# Antibody Fv variants against an EAL domain-containing protein

The target is an EAL domain-containing protein from Planctomycetota, possibly a single domain of it: MDTKVVLDELMELLEKNGVKIRKDSLGGGGSGLCKLKEGYFFFWDIDSNSYENALNCARAVKEIVDIETIYLRPEVREFIENH

Starting Fv (each chain numbered sequentially, with H: for heavy, L: for light and no prefix for the target): VH: QVQLQQSGPRLVRPSQTLSLTCAISGDSISTSLAWWSWIRQSPSRGLEWLGRTFPQMKGLNDYAVSVKSRITVNPDTSRNQFTLQLNSVTPEDTALYYCARTDLSYTSPFEHYFDYWGQGTLVTVSS VL: QSALTQPASVSGSPGQSITISCTGTSSDIDDDDYVNWYQQHPDKAPKVLLYEVSKRPSGVSSRFSGSKSGNTASLTISGLQAEDQADYHCSSLVRGIGTVFGGGTKLTVL

Backbone model:
């Protein structure tokens, strides 16, 4: 499983659903979904590995997107459902 | 139209706390989607990012490792400003200090530049 | 010593092109897009010239261009003018550190 590819697809899905992506150095473990007055933001922490960022991104997708109503590539759907 | 106006003392003794203020006009620290940073510049170290605050998310501050144990950056939403406190200063903290903004309202995830800067405050740490 | 290395000085004559380099020490696939360039005139705060390696904010002349090859980003100033005499700083997000600036390059217009 290429977690960088999965992460990219998950972030693209968040963007299609109105979430803004912000890439930053947050000291490790700083990635995640934030609800702000202007809407939702997903922070991508460059101090974390691709797997940790993908894990947090999958959690964000589960919060924002009804994945039962859309097509997802099987590898991506499995990643979301297993985390 | 955004302007950052700095104030604070220019001479600080070793072991004391350096405190600076950055007042904001043309933008609102309480509602703006932005990071607010402090950066310093010296001949020996060049430009050095120190830390930042994101006031829309309470408690979200980020500090450079080199100063993390001594620095605090605080928003003051009632006065539309933010402050730097750097404790236990030494002569190596002598520098020109800037405040600066990073706007997050743009759509690109890679827009991590400082678009507005204060005028700079030269702080000398000396006996 | 900065994680980003720039030459201390460069010079050129009016009308010429010059290039300022900025070389990192770490490689991270995400670092490729973080490089910014700032121009700083004497007694002034820095001003952003380029972000994301090669993108220009509104109001920045097309005489300023950027590129990256491997671990080195480059700022090129074409049609050099006297007002380009300034210090130039690169910056990037560096894994484990955060925002890092290069040591700066003093450009002299002869």
């Amino acid at each position: 499983m290429d977690t960088k590819v999965v992460l990219d697809e998950l972030m693209e899905l968040l963007e299609k659903n109105g979430v803004k992506i912000r890439k930053d150095s947050l000291g490790g473990g700083g990635s995640g979904l934030c609800k702000l007055k202007e809407g939702y933001f997903f922070f991508w922490d460059i101090d974390s590995n691709s797997y940790e960022n993908a894990l947090n991104c999958a959690r964000a997708v589960k919060e924002i997107v009804d994945i039962e109503t859309i097509y997802l590539r099987p590898e991506v759907r499995e990643f979301i459902e297993n985390h | 139209q955004v302007q950052l106006q700095q104030s604070g003392p220019r001479l600080v003794r070793p072991s004391q706390t350096l405190s600076l203020t950055c007042a904001i006009s043309g933008d609102s620290i309480s509602t703006s989607l932005a990071w607010w940073s402090w950066i310093r510049q010296s001949p020996s170290r060049g430009l050095e990012w120190l830390g930042r605050t994101f006031p829309q998310m309470k408690g979200l501050n980020d500090y450079a490792v080199s100063v993390k144990s001594r620095i605090t950056v605080n928003p003051d939403t009632s006065r539309n400003q933010f402050t730097l406190q750097l404790n236990s200063v030494t002569p190596e903290d002598t520098a020109l200090y800037y405040c600066a903004r990073t706007d997050l309202s743009y759509t690109s995830p890679f827009e991590h530049y400082f678009d507005y800067w204060g005028q700079g405050t030269l702080v000398t740490v000396s006996s | 010593q900065s994680a980003l290395t720039q030459p201390a000085s460069v010079s050129g004559s009016p009308g010429q092109s010059i290039t300022i380099s900025c070389t990192g020490t770490s490689s991270d696939i995400d670092d490729d897009d973080y490089v910014n360039w700032y121009q700083q005139h004497p007694d002034k705060a820095p001003k952003v010239l380029l972000y994301e390696v090669s993108k220009r904010p509104s109001g920045v002349s097309s005489r300023f261009s950027g590129s990256k090859s491997g671990n080195t980003a480059s700022l090129t100033i074409s049609g050099l003018q006297a007002e380009d005499q300034a210090d130039y700083h690169c910056s990037s997000l560096v894994r484990g550190i955060g925002t890092v600036f290069g040591g700066g390059t003093k450009l002299t217009v002869l």

All structures and binding effects here are computed rather than measured, with each verdict resting on how a structure prediction model rates the interface.

## Trial 1: L:G98T

L:G98 sits in CDR-L3 and only grazes target S25. With threonine in its place, the Fv is predicted to bind far worse, so the starting design remains the parent.

The variant has no reliable pose from which to read contacts. Glycine fits tight spaces and allows backbone angles that a β-branched residue resists, and either property could matter here.

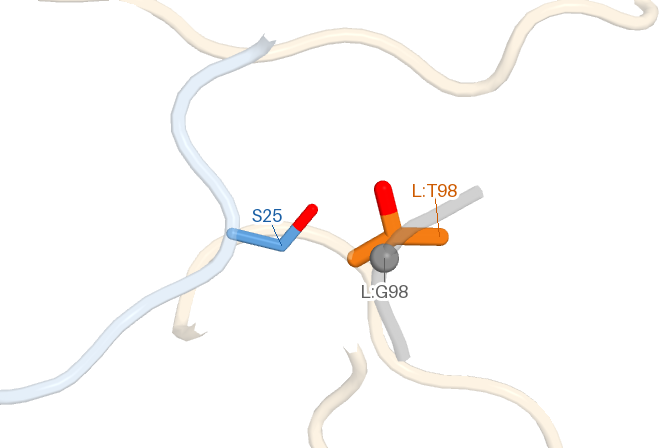
L:G98T near target S25, overlaid on the parent's pose, with the old side chain gray, the new one orange and target residues blue. Dashes in these pictures mark polar contacts in a single prediction; the description keeps to bonds found in a majority of the models.

## Trial 2: H:Q56F

This mutation puts an aromatic ring in CDR-H2, where H:Q56 lightly brushes target L36, K37 and E38. The result is a predicted loss, and glutamine stays.

The modelled complex is too uncertain to show where the ring goes. One possibility is that a flexible, polar side chain suits the charged K37 and E38 better than phenylalanine does.

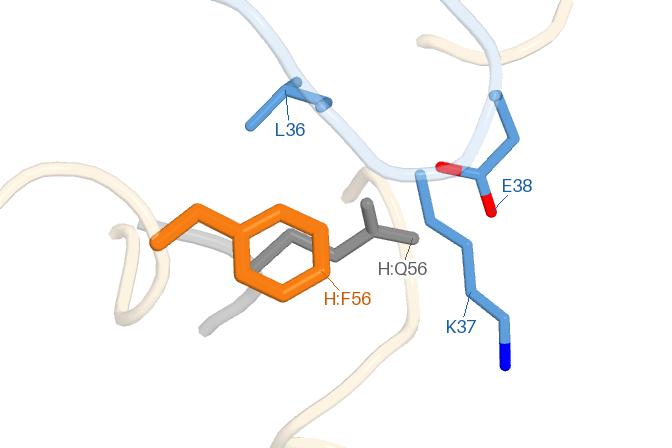
H:Q56F with target L36, K37 and E38.

## Trial 3: H:T107Q

In CDR-H3, H:T107 makes marginal contact with target R22. Swapping it for the longer glutamine leaves predicted binding about the same, and the mutation is not kept.

H:Q107 also just skims R22, while L:Y34 stops packing against K23. The extra reach apparently finds no useful partner.

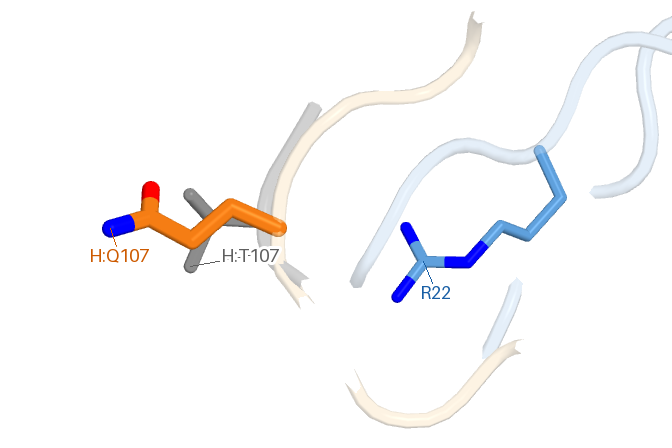
H:T107Q beside target R22.

## Trial 4: L:G98M

Methionine, long and unbranched, replaces the CDR-L3 glycine that lies at the edge of target S25. The predicted loss is large, and the parent keeps L:G98.

As with threonine, no dependable pose emerges. Since two differently shaped side chains both fare badly, β-branching alone is an unlikely explanation. The loop more probably needs glycine's small size or backbone freedom.

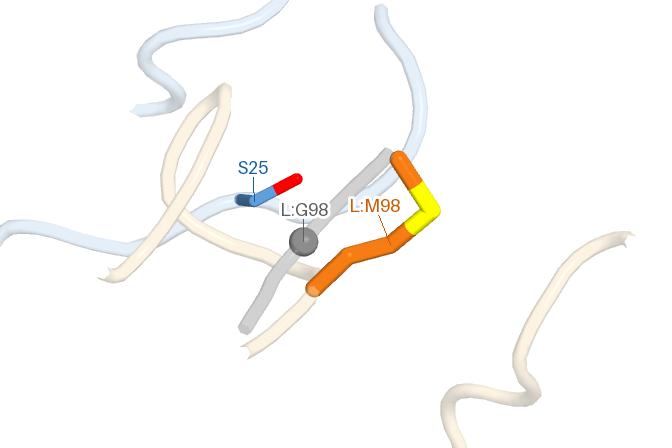
L:G98M near target S25, overlaid on the parent's pose.

## Trial 5: H:L33I

H:L33 in CDR-H1 rests against target F41, and isoleucine moves its branch point closer to the backbone. This variant is predicted to bind better and becomes the parent.

H:I33 keeps the F41 contact and adds packing against L36 and E38. The two side chains match in size and are both hydrophobic, so the benefit probably comes from a closer fit to this patch.

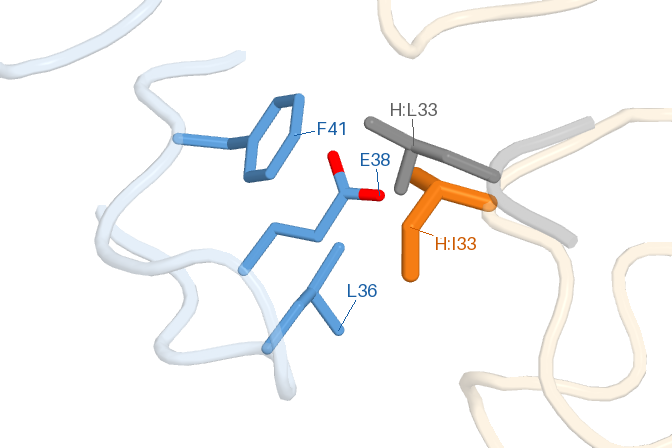
H:L33I with target L36, E38 and F41.

## Trial 6: L:Y34R

The CDR-L1 residue L:Y34 lies against target K23. Changing it to arginine gives a predicted loss, so the parent is unchanged.

L:R34 contacts I46 instead, and the salt bridge from L:D32 to K23 disappears. New packing elsewhere (H:Q56 with L36, H:P109 with K23, H:F110 with I46) does not compensate. A positive charge this close to K23 may repel the lysine or compete for its acidic partner.

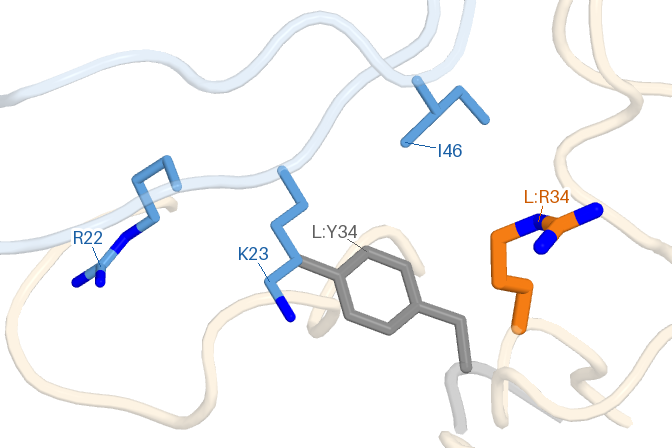
L:Y34R with target R22, K23 and I46.

## Trial 7: H:P109R

H:P109 in CDR-H3 packs against target I21 and shares a backbone-to-backbone hydrogen bond with K23. With arginine here, the Fv is predicted to bind better, and the mutation joins H:L33I in the parent.

H:R109 still contacts I21 and now reaches E15 on a target helix, packing against it and forming a salt bridge. The backbone bond to K23 drops out, while H:Y106 gains packing with R22 and L:D33 gains a salt bridge to K23. Arginine likely suits this site because its aliphatic stem covers I21 while its charged tip pairs with E15.

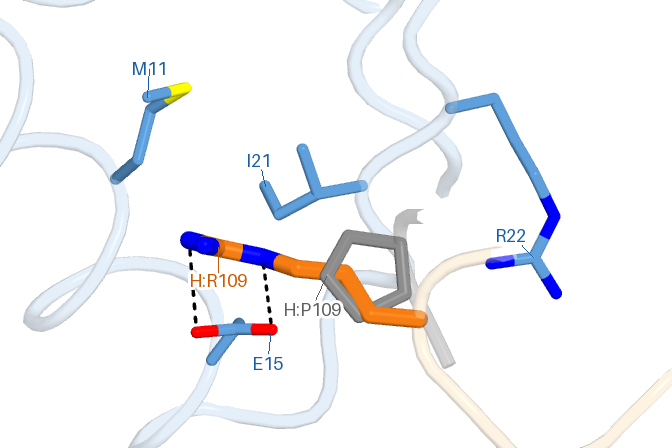
H:P109R with target M11, E15, I21 and R22.

## Trial 8: H:H112N

Further along CDR-H3, H:H112 sits against target D24 and hydrogen bonds to it. Asparagine makes no appreciable difference to predicted binding, and histidine is retained.

H:N112 loses both interactions and only brushes K23. They seem dispensable, perhaps because H:R52 and H:W35 also engage D24.

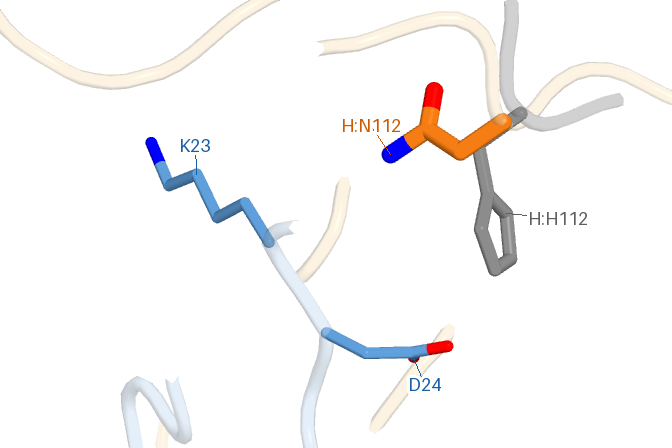
H:H112N beside target K23 and D24.

## Trial 9: H:F54V

The ring of H:F54 in CDR-H2 nestles against target L36 and F43. Cut down to valine, the variant is predicted to bind far worse and is set aside.

H:V54 makes no consistent contact with the target. Hydrogen bonds from H:W35 to D24 and from H:R52 to the S25 backbone also vanish, despite some added packing (H:W35 with D24, H:M57 with F43, L:L93 with K23). Valine appears too short to reach this hydrophobic patch, and removing the ring may unsettle the neighbouring polar contacts.

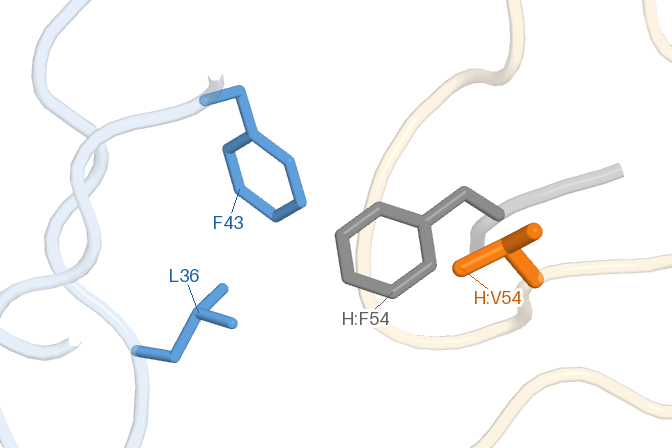
H:F54V with target L36 and F43.

## Trial 10: H:H112K

Lysine brings a positive charge to the spot where H:H112 touches and hydrogen bonds to target D24. Predicted binding is essentially level, so the parent stays as it is.

H:K112 packs against D24 and forms a salt bridge with it, but the bridge from L:D33 to K23 is lost. These changes may cancel. Given that asparagine is also tolerated, the simpler reading is that this side chain contributes little.

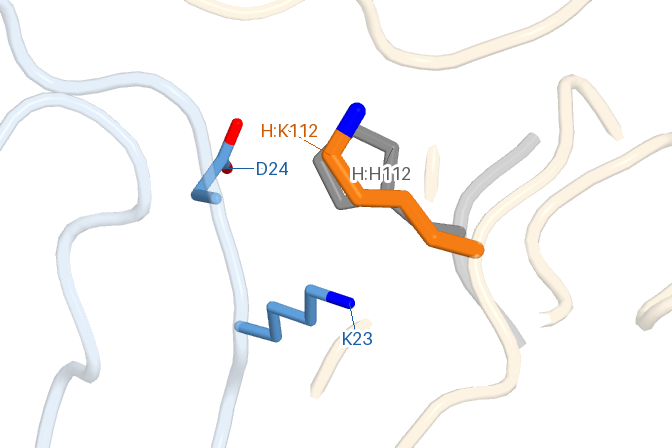
H:H112K beside target K23 and D24.

## Trial 11: L:Y34I

In the current parent, L:Y34 has no persistent contact with the target. Replacing it with isoleucine brings a predicted gain, and the mutation is carried forward with H:L33I and H:P109R.

L:I34 packs against K23, plausibly because a compact hydrophobic group fits the lysine's aliphatic stem. CDR-H3 contacts shift too: H:S105 hydrogen bonds to E38, and H:R109 forms a backbone-to-backbone bond with K23. H:T107 takes over backbone hydrogen bonding to R22 from H:Y106 and H:S108, and H:Y106 no longer packs there. Part of the benefit may therefore be indirect.

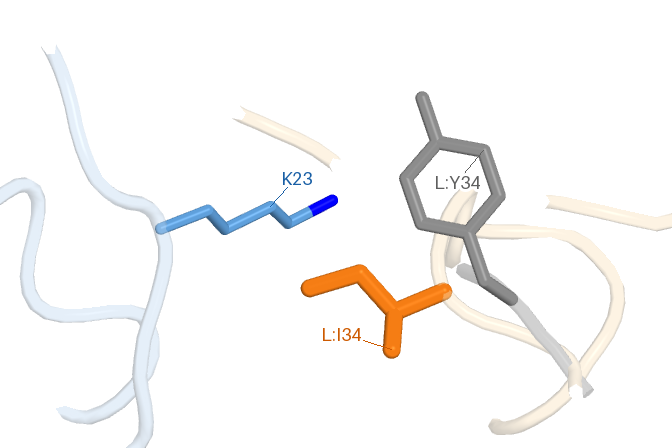
L:Y34I beside target K23.

## Trial 12: H:R109I

H:R109 now has a salt bridge to target E15, packing with I21 and a backbone bond to K23. Isoleucine produces a large predicted loss, and arginine stays.

H:I109 keeps only the I21 contact. H:S105 also loses its hydrogen bonds to K20 and E38, and H:F110 comes away from W44. This suggests that the charge pair with E15 helps hold CDR-H3 in place, which hydrophobic contact alone does less well.

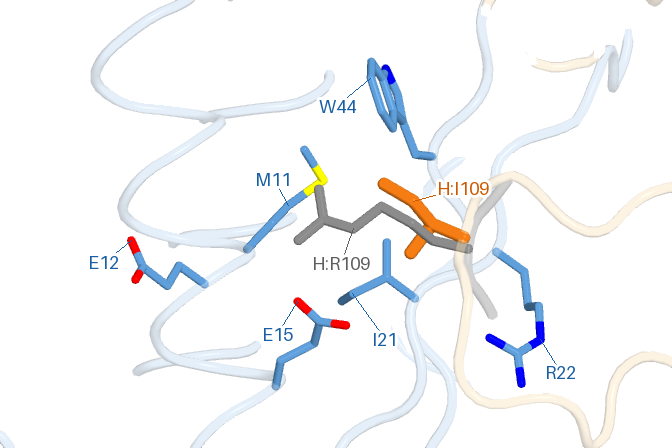
H:R109I with target M11, E12, E15, I21, R22 and W44.

## Trial 13: H:R52K

H:R52 in CDR-H2 forms a salt bridge with target D24 and a hydrogen bond to the S25 backbone. The lysine variant, which carries the same charge, is predicted to bind far worse and is dropped.

H:K52 preserves the salt bridge but misses S25, and packing against D24 passes from H:H112 to H:W35. Arginine's broad guanidinium group can donate hydrogen bonds to separate partners at once, and that geometry seems to be needed along with the charge.

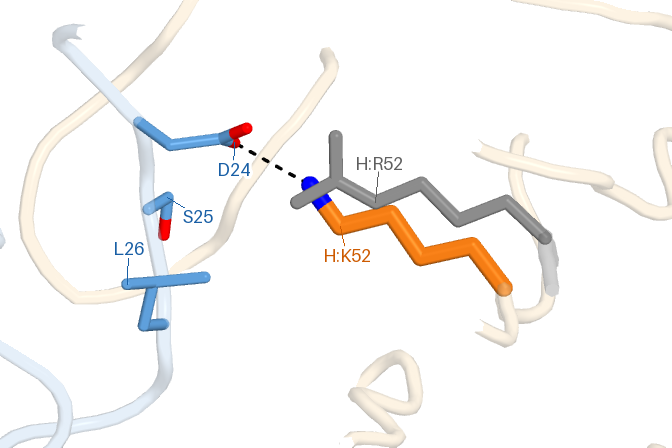
H:R52K with target D24, S25 and L26.

## Trial 14: H:F110S

Serine removes the ring of H:F110, a CDR-H3 residue that leans on target K23 and W44. The variant is predicted to bind about as well as the parent, which keeps its phenylalanine.

H:S110 retains only a glancing contact with K23. The contacts do not explain why so much packing can go at so little cost, especially compared with H:F54V.

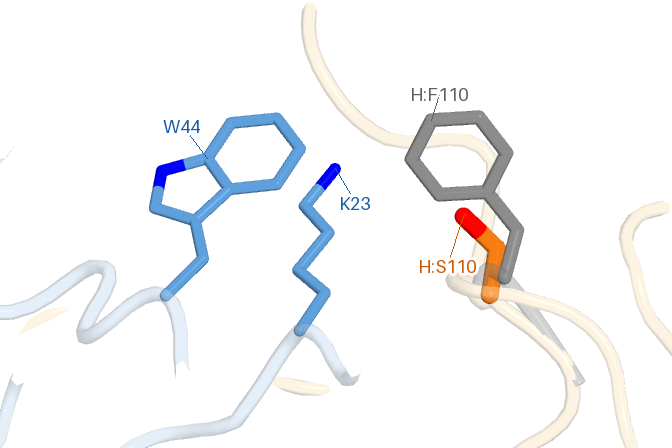
H:F110S with target K23 and W44.

## Trial 15: L:I34T

L:I34 sits against target K23, and threonine keeps its β-branch while being smaller and more polar. A large predicted loss follows, so isoleucine remains.

L:T34 still packs against K23, so the contacts alone do not account for the drop. Taken with the tyrosine and arginine variants, it suggests a preference for a fully nonpolar side chain of moderate size.

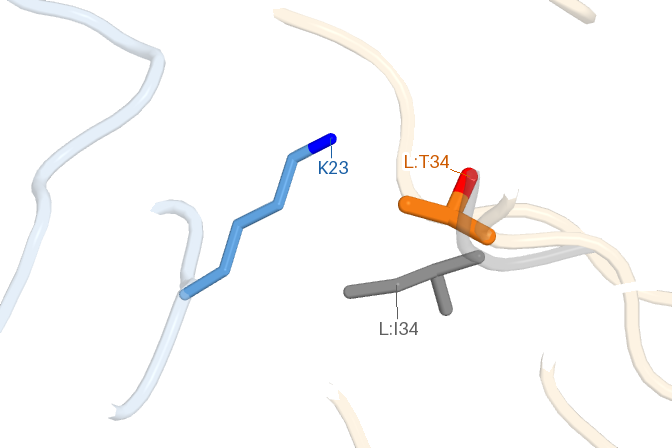
L:I34T beside target K23.

## Trial 16: H:R109Y

Tyrosine replaces the CDR-H3 arginine that pairs with target E15, covers I21 and bonds through its backbone to K23. The Fv is predicted to bind far worse, and the parent keeps H:R109.

H:Y109 packs against E15, I21 and W44 and preserves the backbone bond, but the salt bridge is gone, as is the hydrogen bond from H:S105 to E38. Isoleucine loses those same interactions, which points to the charge as arginine's main contribution.

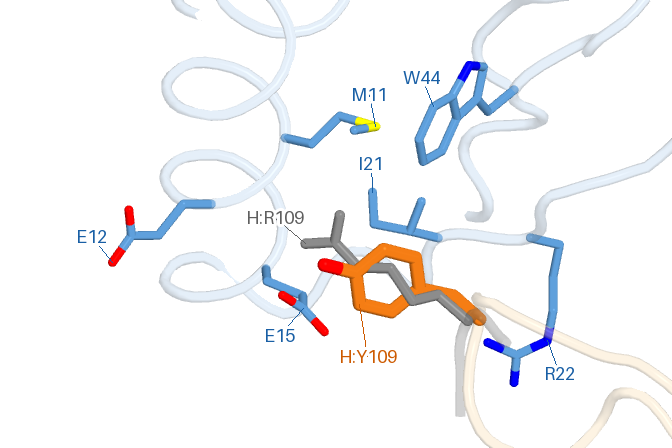
H:R109Y with target M11, E12, E15, I21, R22 and W44.

## The best design and what the predictions favor

The best design combines H:L33I, H:P109R and L:Y34I. Its interface is modelled with confidence, and it is predicted to bind far better than the starting Fv.

Final sequence: VH: QVQLQQSGPRLVRPSQTLSLTCAISGDSISTSIAWWSWIRQSPSRGLEWLGRTFPQMKGLNDYAVSVKSRITVNPDTSRNQFTLQLNSVTPEDTALYYCARTDLSYTSRFEHYFDYWGQGTLVTVSS VL: QSALTQPASVSGSPGQSITISCTGTSSDIDDDDIVNWYQQHPDKAPKVLLYEVSKRPSGVSSRFSGSKSGNTASLTISGLQAEDQADYHCSSLVRGIGTVFGGGTKLTVL

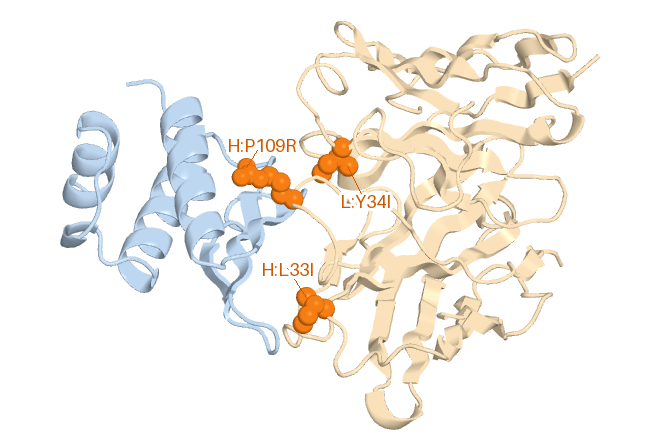
The final complex, with the target pale blue, the binder pale orange and the side chains that differ from the start as orange spheres.

The predictions favor arginine opposite two of the target's acidic residues. H:R109 pairs with E15 while covering I21, and H:R52 links D24 with the S25 backbone. The hydrophobic patch of L36, F41 and F43 is best served by isoleucine at H:33 and a large aromatic ring at H:54.

Around target K23, the favored arrangement is nonpolar packing from L:I34 alongside a salt bridge from L:D32. CDR-H3 adds backbone hydrogen bonds along the K20–K23 strand. CDR-L3 contacts I46 and D47, and does best with glycine at L:98.

The predictions argue against threonine or methionine at L:98, arginine or threonine at L:34, phenylalanine at H:56, shrinking H:F54, removing the charge of H:R109, and even lysine at H:52. H:107, H:110 and H:112 tolerate the substitutions tried without a predicted gain, so they look like the safer positions to vary.